Q: The target is a bacterial four helix bundle protein: MTEKELFIKNFKNRTKKFAVDIIALCDSLKESKATPVVTYQLIKSSSSTGANYRAACRARSKSEFFSKICIVVEEADESEYWLEIINDANLSNNKEELSRLTQEANEITKIMAKAKNSTYGK

The starting nanobody, numbered sequentially, is: QVQLQESGGGLVQAGGSLRLSCAASGTSISTYIMGWYRQAPGKERELVAGITTDGDADYADSVKSRFTISRDNAKNTVYLQMNSLKPEDTAVYYCAAREGDSYSFKYWGQGTQVTVSS

Modelled complex:
Amino acid sequence: MTEKELFIKNFKNRTKKFAVDIIALCDSLKESKATPVVTYQLIKSSSSTGANYRAACRARSKSEFFSKICIVVEEADESEYWLEIINDANLSNNKEELSRLTQEANEITKIMAKAKNSTYGK
Amino acid sequence: QVQLQESGGGLVQAGGSLRLSCAASGTSISTYIMGWYRQAPGKERELVAGITTDGDADYADSVKSRFTISRDNAKNTVYLQMNSLKPEDTAVYYCAAREGDSYSFKYWGQGTQVTVSS
Repeated sequence: MTEKELFIKNFKNRTKKFAVDIIALCDSLKESKATPVVTYQLIKSSSSTGANYRAACRARSKSEFFSKICIVVEEADESEYWLEIINDANLSNNKEELSRLTQEANEITKIMAKAKNSTYGK
Repeated sequence: QVQLQESGGGLVQAGGSLRLSCAASGTSISTYIMGWYRQAPGKERELVAGITTDGDADYADSVKSRFTISRDNAKNTVYLQMNSLKPEDTAVYYCAAREGDSYSFKYWGQGTQVTVSS
């Protein structure tokens, strides 16, 4: 067991928990014409974040790893966007959880952006 | 900044048990990956157990099934239960912490001596 392996184990768990928590938030949203559309997009992007991170961890080359990490960054950032839409359109009564998940999406994006930038050095 | 202090070391006969504690202060460890390292005289420091922020544990092969790492975030404390101790387990044991966005442990305790006699 290495320090890198422990980080990977932790981040796989973190991104999975993020997606599960998003599903719970989406189940609690107000009924509106927008809710089904936003729910679909947000669940998709948040689930894709974790799925592509797992794929990155199985990459067979540095080039493949970089490509998958780029997708993780994009999907996490898109998840933050949909959470902002939920907030600005007043689709959630649970403002505390919405704020927490918005911050979590932002943090996942930043962590993965660091991983992306360090793949080829500096 | 997190400060870490180990306790629970001592002298024990082979086959015995000890429980190490690592009390953290300065910040909550709930967002930290925690680990236990050991260093025997003349040897390099070895990561023997690690635990994720959500409580998922991993171990070095040499201690697997004998050692158990756990965390109690409410008490800001990490534990290492050491069973079936062997003379080869004799070392200084260090608690370590790392932030979730770091690949290496940044914060370290001062260490606690564990001595296993035959």

A: All structures and binding changes here are computed predictions, not measurements.

Q: Does I33M/D54Y leave predicted binding unchanged?

A: No, it goes down. The binder's I33, in CDR1, rests against the target's L6 and N10, while D54, in CDR2, hydrogen-bonds to the target's N13. Both replacements are longer and may fit poorly, but the mutant has no reliable placement, and either could be responsible.

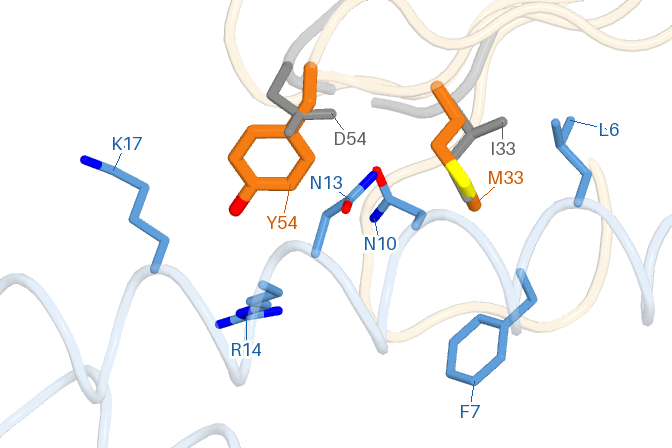
I33M/D54Y near target L6, N10 and N13, with old side chains gray, new ones orange and target residues blue. Here and below, any dashes link polar atoms that lie close in one sampled model; the text counts only contacts that most of the models share.

Q: Is predicted binding diminished in D58E/F105I?

A: Yes, diminished. The binder's D58 in CDR2 lies against target M1 and K9, and F105 in CDR3 against target E3 and L6. One change lengthens an acid and the other removes a ring. With the mutant's placement uncertain, the contacts cannot say which matters.

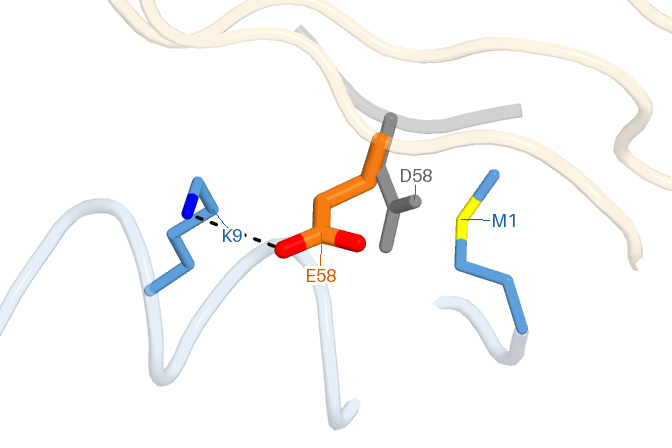
D58E with target M1 and K9.

Q: Is M34L/T52H predicted to bind more tightly or more loosely than the best design so far?

A: Far more loosely, with no dependable arrangement. The binder's M34 only grazes target L6, but T52 in CDR2 nestles against target K9 and N10. A histidine ring may crowd that spot, though M34L could contribute.

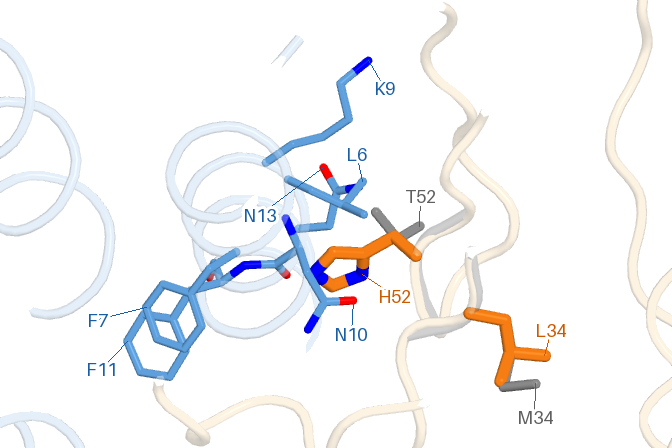
M34L/T52H laid onto the earlier design's pose, near target L6, K9 and N10.

Q: Could Y103L cost the binder some of its grip?

A: No, the predicted grip stays about as before. This CDR3 tyrosine leans on target F7, whereas leucine merely brushes target E3. The contact between the rings appears dispensable.

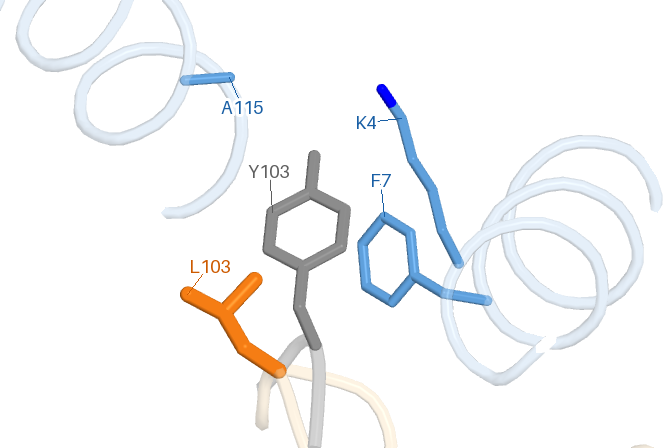
Y103L with target K4, F7 and A115.

Q: After S102N, does the binder attach better?

A: No, it is predicted to attach about as before. Serine and asparagine both only skim target F7, so this polar swap in CDR3 has little to act on.

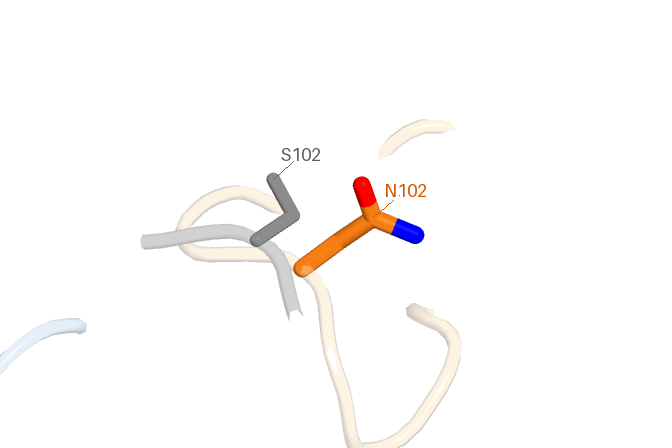
S102N, with no target residue close enough to be drawn.

Q: What's the binding verdict on S104P/F105T?

A: Indifferent: no real predicted change. Binder position 104 stays at the fringe of target E3. At 105, the ring's contact with target E3 and L6 gives way to a hydrogen bond from threonine to E3, which may compensate.

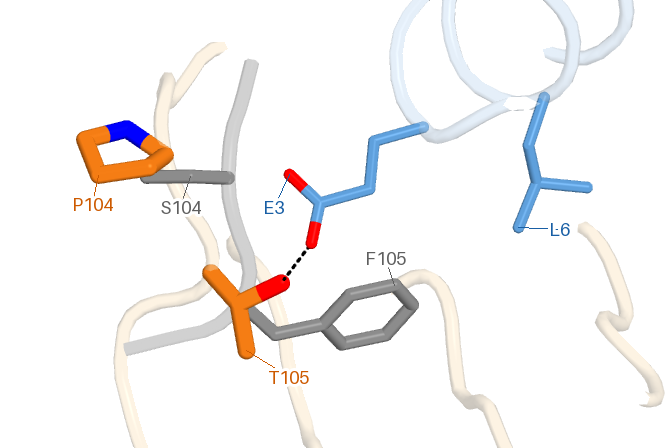
S104P/F105T with target E3 and L6.

Q: Does I33H leave predicted binding unchanged?

A: No, it drops sharply, and the model cannot place the mutant with confidence. This change comes alone, so position 33 clearly matters. Isoleucine's compact, branched hydrocarbon probably suits target L6 and N10 better than a polar ring does.

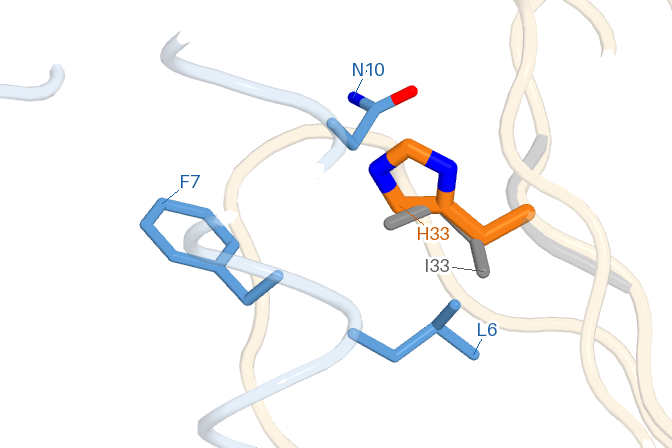
I33H laid onto the earlier design's pose, with target L6, F7 and N10.

Q: Is predicted binding diminished in Y59F?

A: No, it is essentially undiminished. With or without its hydroxyl, this binder ring hardly reaches target M1.

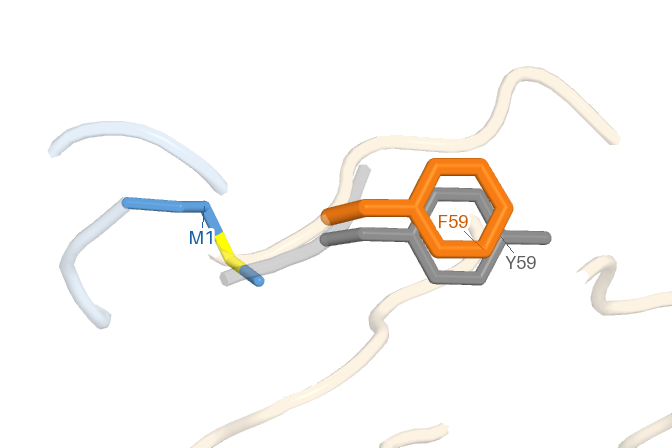
Y59F with target M1.

Q: Is T52G/D56G expected to bind more tightly or more loosely?

A: Much more loosely, and its placement is unclear. Glycines remove the side chains that set T52 against target K9 and N10, and D56 against K9 with a hydrogen bond to target N13. They may also make CDR2 floppier. The two effects cannot be assigned to one change.

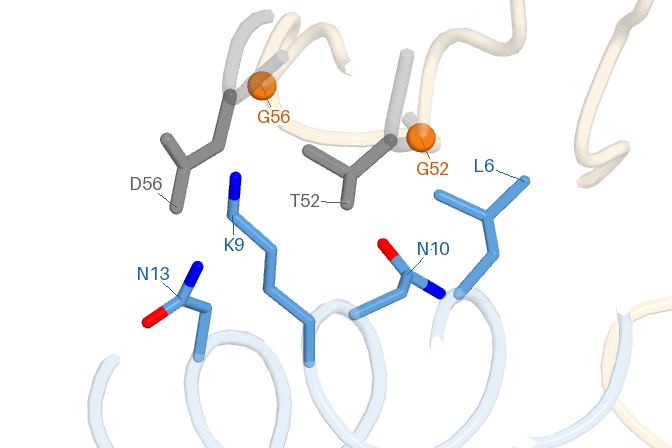
T52G/D56G with target L6, K9, N10 and N13.

Q: Could I51T cost the binder some grip?

A: No, the modelled grip is about the same. This CDR2 position has only glancing contact with target L6 before and after, which may be why a smaller, polar residue is tolerated.

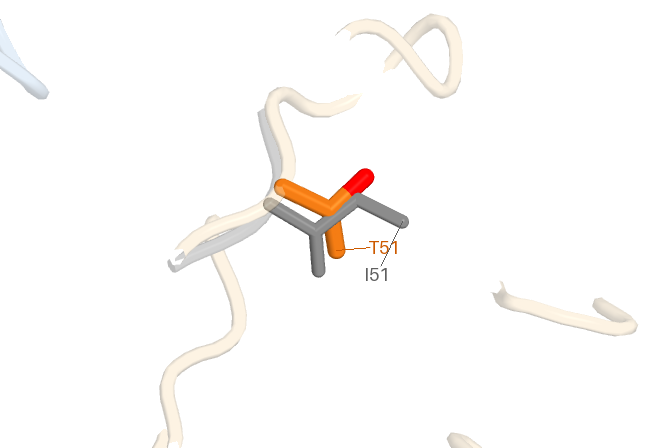
I51T, with no target residue close enough to be drawn.

Q: After Y103G, does the binder attach better?

A: Yes, it is predicted to, and this becomes the best design so far. Glycine gives up the tyrosine's contact with target F7 and makes no lasting contact itself, but the binder's I33 now meets F7. Removing the side chain, which leucine only shrinks, may let the loops settle differently around that ring.

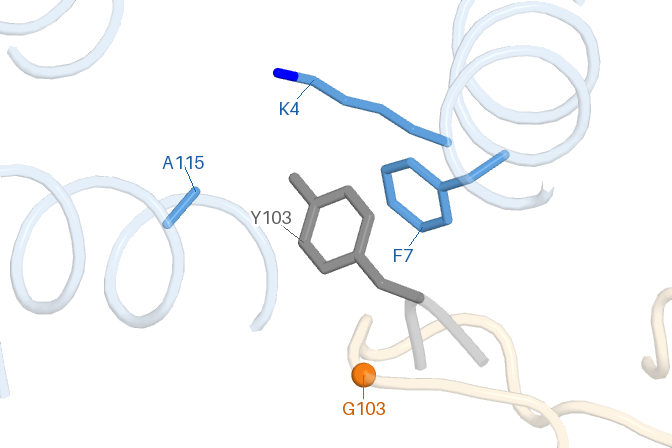
Y103G with target K4, F7 and A115.

Q: What's the verdict on adding Y59I/R98S?

A: Favorable: stronger predicted binding, so both changes are kept. Binder position 59 still only grazes target M1. In CDR3, serine loses arginine's hydrogen bond to the backbone of target E3 but stays against target F7. The binder's F105 now also reaches F7, and D58 forms a salt bridge with target K9. Shedding a long positive side chain near target K4 might help, but neither change is tested alone.

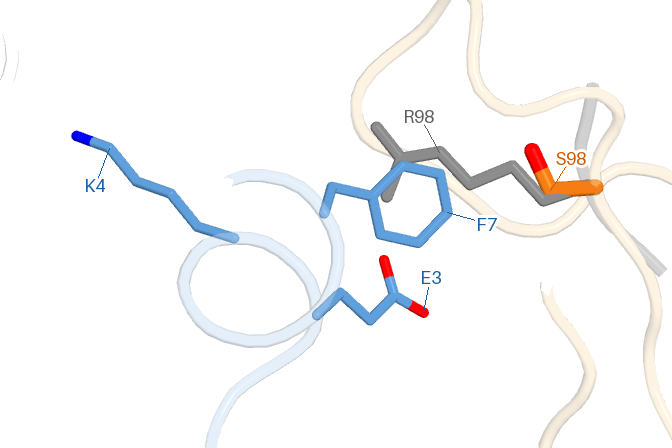
R98S with target E3, K4 and F7.

Q: Does D56Y/G100L leave predicted binding unchanged?

A: No, it falls steeply. The binder's D56 has a salt bridge with target K9 and a hydrogen bond to target N13; tyrosine only lies against K9. In CDR3, G100 skims target F7, while leucine brushes target N10, R14 and I111. The binder's T52 and D58 also lose their hold on K9, and F105 leaves F7. Removing the acid is a plausible cause, though the added bulk at 100 may contribute.

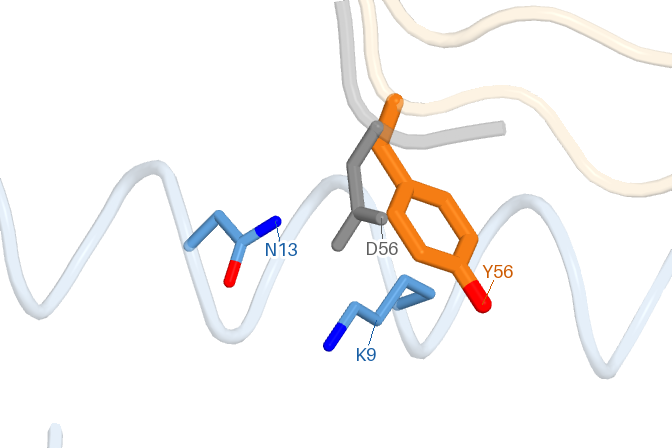
D56Y with target K9 and N13.

Q: Is predicted binding diminished in G50K?

A: Yes, greatly, and no trustworthy arrangement emerges. The binder's G50 only lightly meets target M1 and L6, but there is probably no room there for a long, charged side chain. A position with little contact can still need to be small.

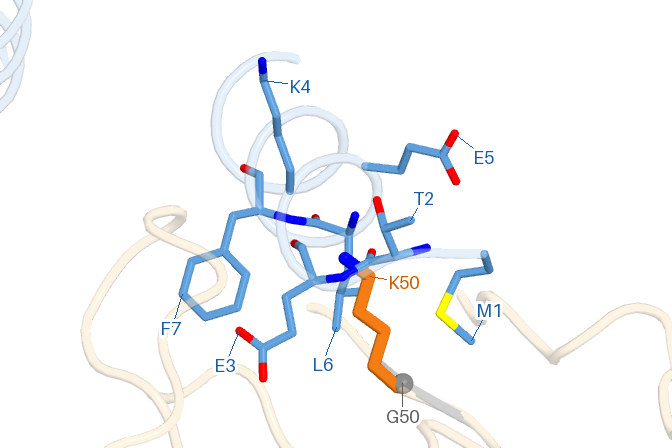
G50K laid onto the earlier design's pose, near target M1, E3 and L6.

Q: Is S30R/S98M predicted to bind more tightly or more loosely than the best design so far?

A: More tightly, and both changes carry forward. Binder position 30 makes no lasting contact as serine or arginine. Methionine at 98 reaches target E3 as well as F7, and its flexible, nonpolar chain may suit that ring. The binder's F105 gains a backbone hydrogen bond to E3, and L47 gains contact with target T2. In exchange, I33 leaves F7, and Y37 and L47 sit less snugly against E3. The contacts point toward S98M, but S30R cannot be excluded.

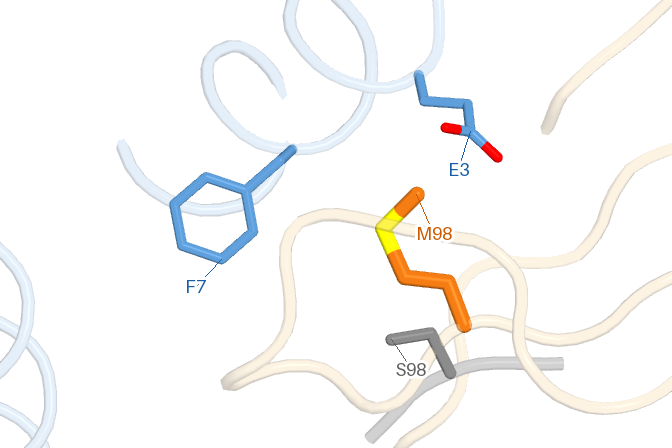
S98M with target E3 and F7.

Q: Could T52S/D101N cost the binder some grip?

A: Yes, the predicted grip loosens greatly. Serine, lacking threonine's methyl group, keeps target N10 but loses K9. In CDR3, D101 rests against target I111, whereas asparagine only grazes I111 and K114. The binder's A57 loses its backbone hydrogen bond to K9, and D58 leaves target M1. New contacts from L47 and D58 to target L6, and a salt bridge from D58 to K9, evidently do not compensate. Either small change could be to blame.

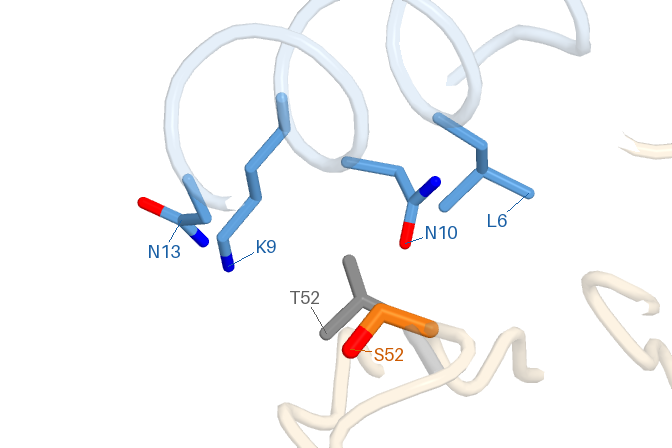
T52S with target L6, K9, N10 and N13.

Q: Which design is best overall?

A: The one carrying S30R/Y59I/R98M/Y103G. It is predicted to bind far better than the start, with a confidently modelled interface: QVQLQESGGGLVQAGGSLRLSCAASGTSIRTYIMGWYRQAPGKERELVAGITTDGDADIADSVKSRFTISRDNAKNTVYLQMNSLKPEDTAVYYCAAMEGDSGSFKYWGQGTQVTVSS

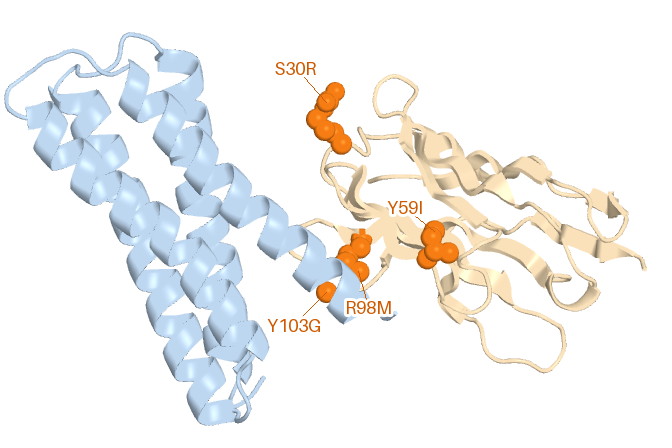
The final complex, with the target pale blue, the binder pale orange and side chains that differ from the start as orange spheres.

Q: What does this target want from a binder?

A: The predictions favor covering its first helix, with nonpolar side chains around target L6 and F7 and polar partners for target E3, K9, N10 and N13.

On the binder, that means a branched hydrophobe at 33 and glycine's lack of bulk at 50. CDR2 supplies a threonine at 52 against K9 and N10, hydrogen bonds from T53 to N10, and an acid at 56 for K9 and N13. Every mutant altering 52 or 56 fares far worse, though always with a second change.

In CDR3, the predictions favor glycine at 103 and methionine at 98, the latter judged only alongside S30R. F105 meets target E3 and L6, and D101 meets target I111. The framework's Y37 hydrogen-bonds to E3, while L47 and CDR2's D58 cover the start of the target chain.

Binder positions 51, 59, 102 and 104 tolerate the changes tried. The predictions argue against a polar ring at 33, a long charged residue at 50, and disturbing the CDR2 residues that hold K9, N10 and N13.